How does a binder grip a surface that mixes charged side chains, nonpolar patches and exposed backbone? Each polar group it covers gives up water and needs a new partner, while each nonpolar patch calls for a matching shape. That is the problem posed by this site on a pyridoxamine 5'-phosphate oxidase N-terminal domain-containing protein.

The target sequence: MASWQEFEKEIPDLAARVVASMGKGRHKTMATLRADGSPRISGTEVEFKDGEVWIGSMPGAVKALDLRRDGRVAIHSPSDDPDDANPGAWSGDAKLSGRAVEVDDAAVLQAYGGPPGQEFHLFRIDVSEVVFTRVDEEGEHLVVDMWHEGRGRRVVRRK

The starting binder, a nanobody of 118 residues: QVQLVESGGGLVRPGGSLRLSCAASGSNVNLYVMGWYRQAPGKQRELVARITSDGRIEYADSVKGRFTISRDNAKNAVYLQMNSLKPEDTAVYYCNAQKSEESVFGYWGQGTQVTVSS

Nothing here is measured at the bench: the structures and all effects on binding are a model's predictions. Numbering runs sequentially along each chain and follows no antibody scheme. Every substitution is in the binder, which meets the target mainly through its CDR3 loop.

Problem: The first trial pairs Asn28Asp in CDR1 with Glu102Ser in CDR3. Neither original residue has a lasting contact with the target. Is this variant an improvement over the starting design?

Solution: Yes, a predicted improvement, and it becomes the running best. Asp28 finds no steady partner, and Ser102 only grazes the target's Arg26. The contacts do not explain the gain, and neither substitution can be credited alone.

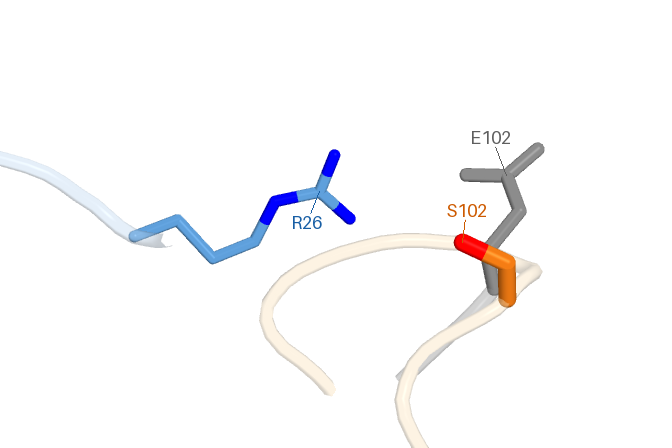
Glu102Ser is shown with the old side chain in gray, the new one in orange and the target's Arg26 in blue. These views use one predicted model apiece and draw its polar contacts as dashes; the discussion ignores those that don't recur across predictions.

Problem: Gly106 in CDR3 makes backbone-to-backbone hydrogen bonds with the target's Tyr112 and Gly113. What happens to binding with Gly106Trp?

Solution: Predicted binding stays about level, so glycine remains. Tryptophan keeps the Tyr112 bond and lies against target residues Gly113, Gly114, Pro115 and Gln118. The Gly113 bond disappears, as does one between binder Val104 and target Gly114. Added packing may offset the lost bonds.

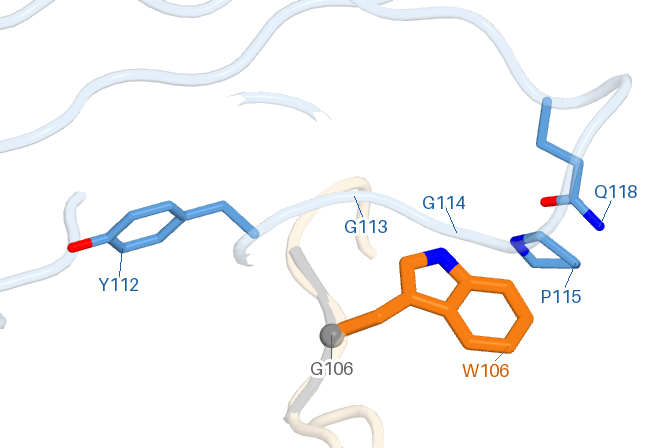
Gly106Trp is shown with target residues Tyr112 through Pro115 and Gln118.

Problem: Gly106Val replaces that same backbone-bonded glycine. Should we prioritize it when choosing binders to make?

Solution: No, predicted binding falls sharply. The model cannot place this binder with confidence, leaving no contacts to interpret. Valine branches close to the backbone and may hinder the conformation this loop needs.

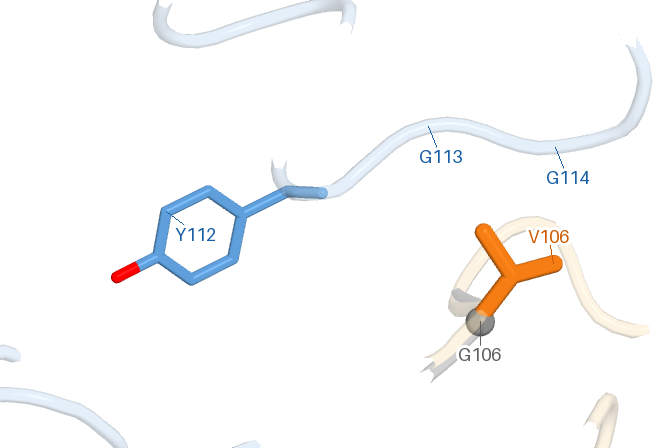
Gly106Val is shown with the target's Tyr112, Gly113 and Gly114.

Problem: Ser100 in CDR3 hydrogen-bonds to the target's Arg26. Is Ser100Gln an improvement over the running best?

Solution: No, it is a predicted step backward. Glutamine still bonds to Arg26, and binder Tyr37 and Gln98 gain packing against target Pro116 and Pro115, respectively. These contacts leave the decline unexplained.

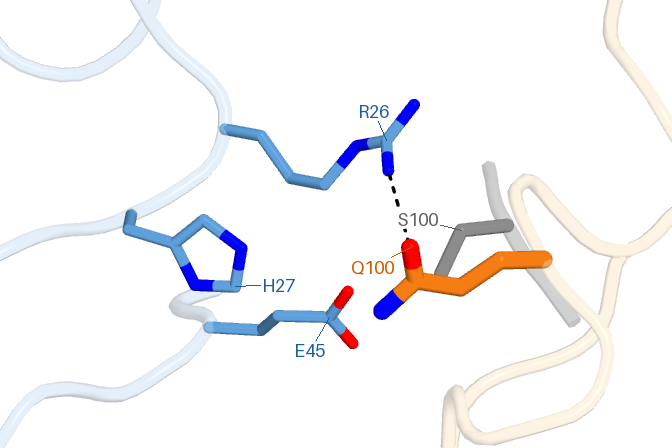
Ser100Gln is shown with the target's Arg26, His27 and Glu45.

Problem: Val104 in CDR3 rests against the target's Gly56, Ser57, Met58 and Phe120, and shares a backbone hydrogen bond with Gly114. What happens when the binder carries Val104Tyr?

Solution: Computed binding deteriorates greatly. Tyrosine retains those contacts and shows a backbone hydrogen bond to target Glu45, so no missing interaction accounts for the result. Perhaps the large ring fits this patch less comfortably than compact valine.

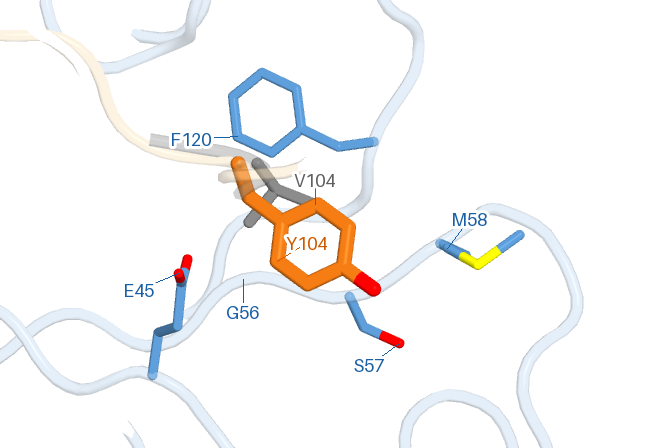
Val104Tyr is shown with the target's Glu45, Gly56, Ser57, Met58 and Phe120.

Problem: Ser103 in CDR3 hydrogen-bonds to the target's Glu45. Does Ser103Arg deserve priority?

Solution: No, expected binding drops steeply, and no reliable bound arrangement emerges. Arginine can pair with glutamate in principle, but it may be too long for a spot where a short hydroxyl side chain already reaches.

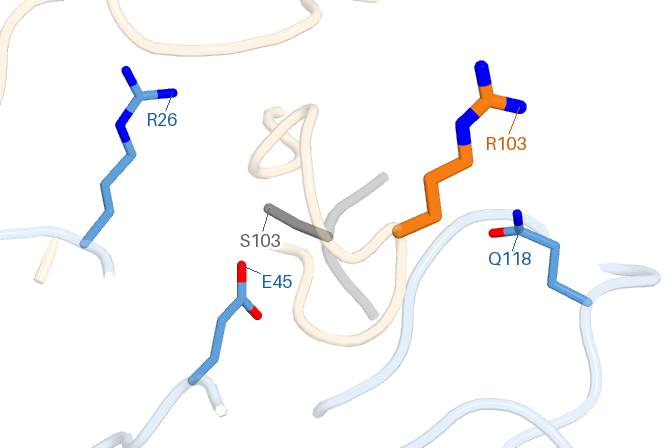
Ser103Arg is shown with the target's Arg26, Glu45 and Gln118.

Problem: Val29 in CDR1 makes no persistent contact with the target. Does Val29Thr improve on the running best?

Solution: Yes, the model predicts an improvement, and Thr29 is carried forward. It has no steady target contact either, though binder Phe105 now touches target Val46. Trading a methyl for a hydroxyl might influence the loops indirectly, but the cause is unclear.

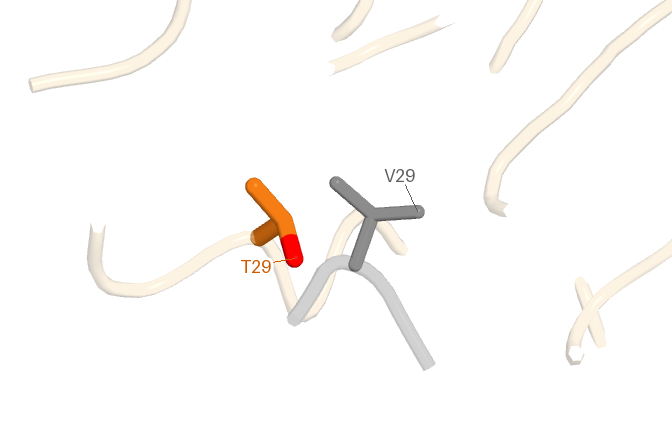
Val29Thr is shown with no target residue near enough to draw.

Problem: Glu101 lies in CDR3 but has no regular partner on the target. What does Glu101Lys do to binding?

Solution: Predicted binding improves, and Lys101 joins the running best. It also lacks a regular partner, and binder Phe105 loses its touch on target Val46. Reversing the charge may suit a site containing Glu45 and Glu47, although no direct contact demonstrates this.

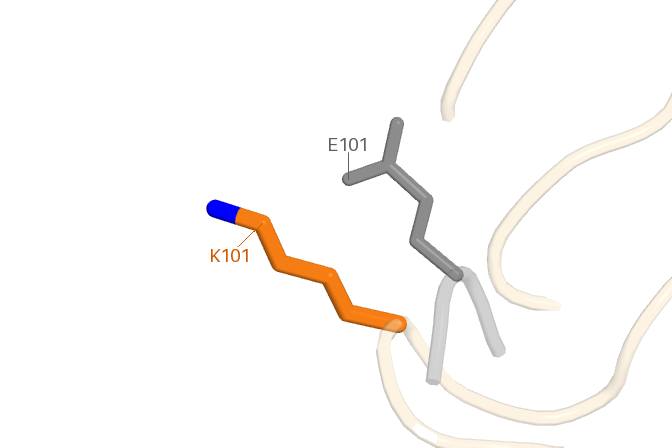
Glu101Lys is shown with no target residue within drawing distance.

Problem: Asn30 in CDR1 does not consistently touch the target. Should we prioritize Asn30Arg?

Solution: There is no particular reason to, since predicted binding is essentially unchanged, and Asn30 stays. The new arginine leans against target Arg26 and forms a backbone hydrogen bond with it. It also brings two positive charges together, which may cancel the benefit.

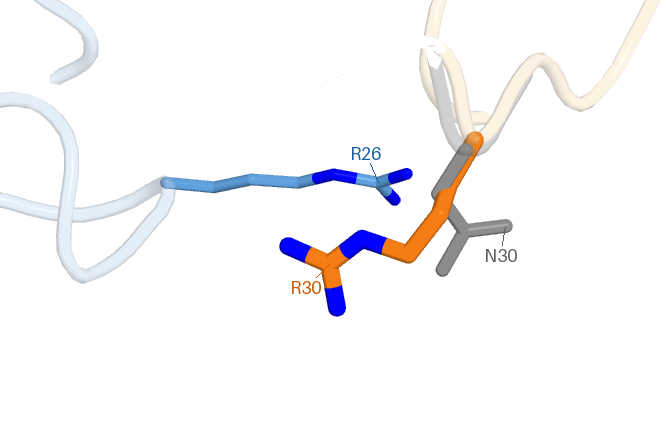
Asn30Arg is shown with the target's Arg26.

Problem: In CDR3, Lys99 touches target Arg26 and forms a salt bridge with target Glu47, while Tyr107 packs against and hydrogen-bonds to that same glutamate. Is Lys99Tyr with Tyr107Val an improvement?

Solution: No, it is a large predicted step backward. Tyr99 still touches Arg26, but Val107 has no lasting contact, and both polar links to Glu47 are gone. Their loss is a plausible cause, though the trial cannot divide the blame.

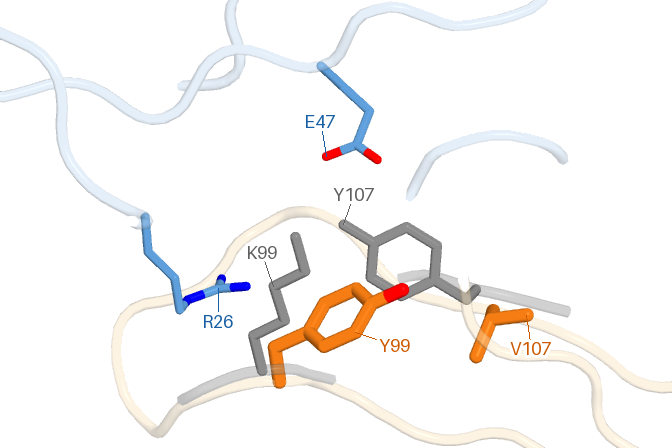
Lys99Tyr and Tyr107Val are shown with the target's Arg26 and Glu47.

Problem: Binder Ser100 now rests against target Arg26, and Phe105 in CDR3 lies across the target's strands, touching Glu45, Glu47, Trp54, Ile55, Gly56 and Leu122. What happens with Ser100Arg plus Phe105Ile?

Solution: Modelled binding deteriorates severely. Arg100 presses its positive charge close to Arg26, while Ile105 no longer reaches Glu45, Gly56 or Leu122. Repulsion and reduced packing could both contribute.

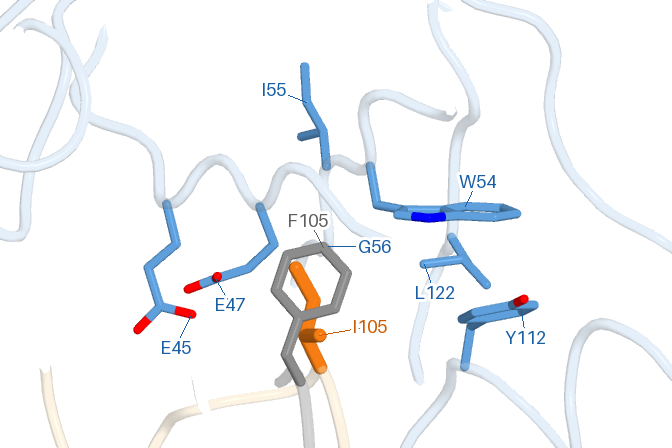
Phe105Ile is shown with target residues including Glu45, Glu47, Trp54 and Leu122.

Problem: Arg50 in CDR2 just brushes target Gln118, and binder Ser100 sits against target Arg26. Should Arg50Gln with Ser100Lys be a priority?

Solution: No, predicted binding falls a long way. Gln50 has no steady contact, while Lys100 gains a hydrogen bond to target His27 and a salt bridge with target Glu45. These attractive contacts do not explain the fall, and either substitution could be responsible.

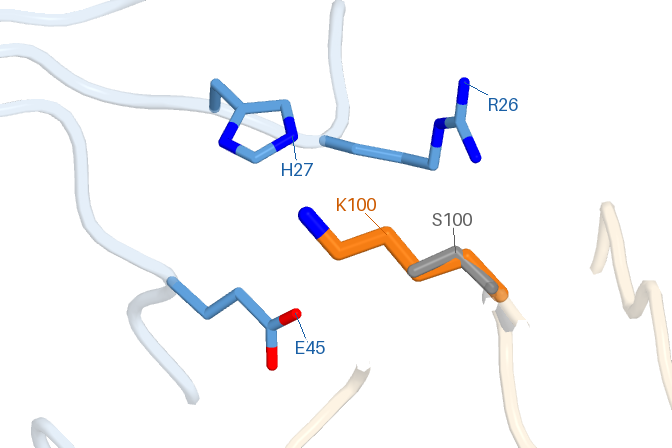
Ser100Lys is shown with the target's Arg26, His27 and Glu45.

Problem: Phe105Tyr adds a hydroxyl to the ring lying across the target's strands. Is it an improvement over the running best?

Solution: No, the prediction is a major step backward. Tyrosine keeps the same packing partners and adds hydrogen bonds to the backbone of target Trp54, Ile55 and Gly56. Stripping water from the hydroxyl may cost more than those bonds return.

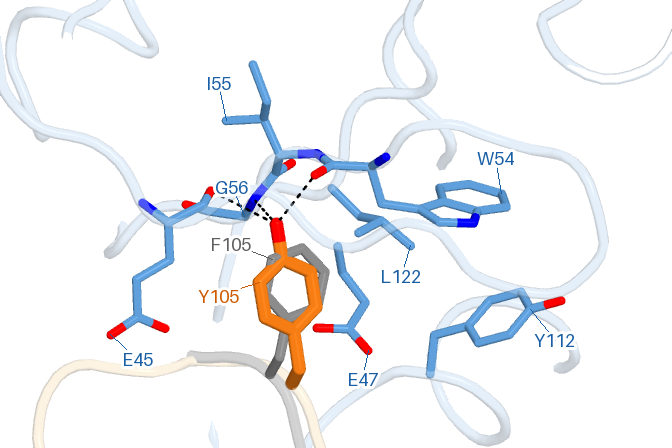
Phe105Tyr is shown with target residues including Trp54, Ile55 and Gly56.

Problem: Lys99Thr with Phe105Trp replaces both the salt-bridge partner of target Glu47 and the ring on the strands. What happens to binding?

Solution: It is predicted to deteriorate greatly. Thr99 loses the bridge and only skims target Arg26 and Glu45. Trp105 keeps the ring's partners, reaches target Tyr112 and bonds to the Glu45 backbone, while binder Asp28 gains a salt bridge with Arg26. The lost Glu47 bridge, the bulkier ring or both may outweigh these additions.

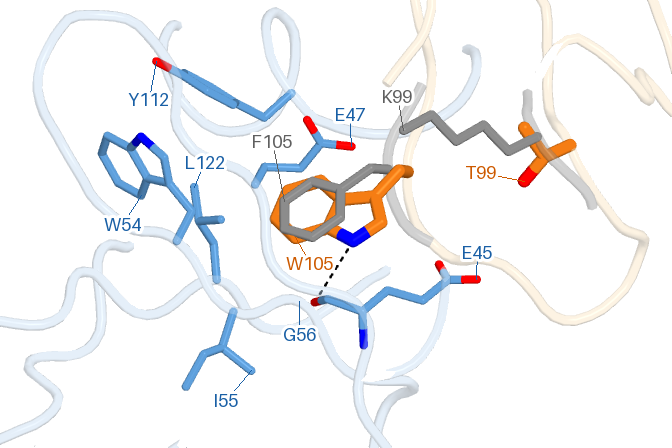
Phe105Trp and Lys99Thr are shown with target residues including Glu45, Glu47 and Tyr112.

Problem: Phe105Arg puts a positive charge where the ring touches target Glu45, Glu47 and their nonpolar neighbors. Should we prioritize it?

Solution: No, computed binding falls sharply. Arg105 gives up the strand packing, contacts target Tyr112 and forms a salt bridge with Glu47. Binder Lys99 loses its own bridge there, and binder Gly106 loses its bond to target Gly113. The arginine seems to displace an existing charge pair while leaving the nonpolar patch uncovered.

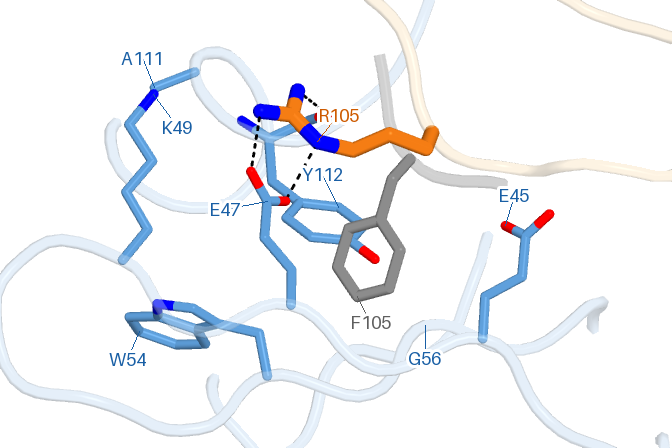
Phe105Arg is shown with target residues including Glu45, Glu47, Trp54 and Tyr112.

Problem: Phe105Ile with Tyr107Phe changes the strand-covering ring and removes the hydroxyl bonded to target Glu47. Is this pair an improvement?

Solution: No, it is a predicted step backward. Ile105 keeps most of the ring's partners but misses target Glu45, and Phe107 touches Glu47 without a hydrogen bond. Either loss could matter.

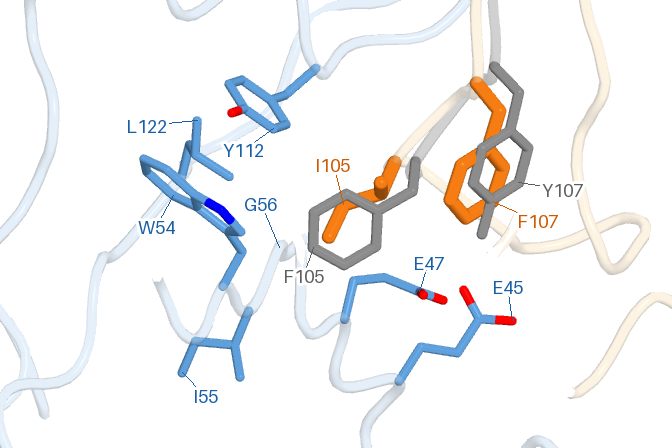
Phe105Ile and Tyr107Phe are shown with target residues including Glu45, Glu47 and Trp54.

Problem: Gly106Ala adds a methyl group where the binder's backbone bonds to target Tyr112 and Gly113. What happens to binding?

Solution: Predicted binding deteriorates severely. Alanine keeps the Tyr112 bond and loses the one to Gly113. Tryptophan loses that bond too, but alanine offers none of the packing that may compensate for it.

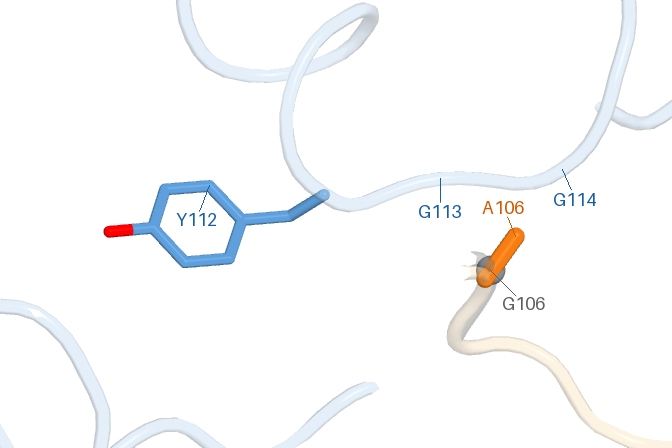
Gly106Ala is shown with the target's Tyr112, Gly113 and Gly114.

The overall best design carries Asn28Asp, Val29Thr, Glu101Lys and Glu102Ser. It is predicted to bind far better than the start, and its interface is modelled with confidence.

Its sequence: QVQLVESGGGLVRPGGSLRLSCAASGSDTNLYVMGWYRQAPGKQRELVARITSDGRIEYADSVKGRFTISRDNAKNAVYLQMNSLKPEDTAVYYCNAQKSKSSVFGYWGQGTQVTVSS

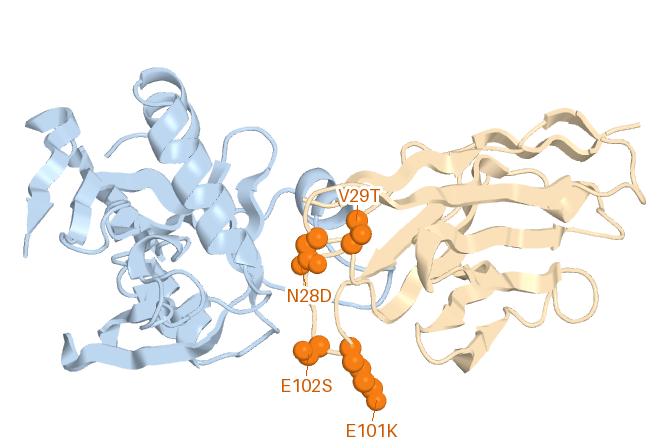
The final complex is shown with the target in pale blue, the binder in pale orange and the side chains that differ from the start as orange spheres.

What, then, does this target want? The predictions favor keeping the core of CDR3: compact, nonpolar Val104 against target Met58 and Phe120, the plain aromatic ring of Phe105 over the strands, and Gly106 pairing with the backbone of target Tyr112 and Gly113. Around that core, they favor small serines at binder positions 100 and 103, facing target Arg26 and Glu45, with the charge of Lys99 and the hydroxyl of Tyr107 serving target Glu47. The framework's Tyr37 and Trp108 cover target Pro115, though no trial tests them.

The predictions disfavor longer side chains at 100 and 103, a bulky ring at 104, a hydroxyl or positive charge at 105, and alanine or valine at 106. Extra hydrogen bonds and salt bridges are no guarantee of better predicted binding. The favored substitutions all lie at positions with little or no direct contact, and together they make CDR3 less acidic while leaving its contacting side chains in place.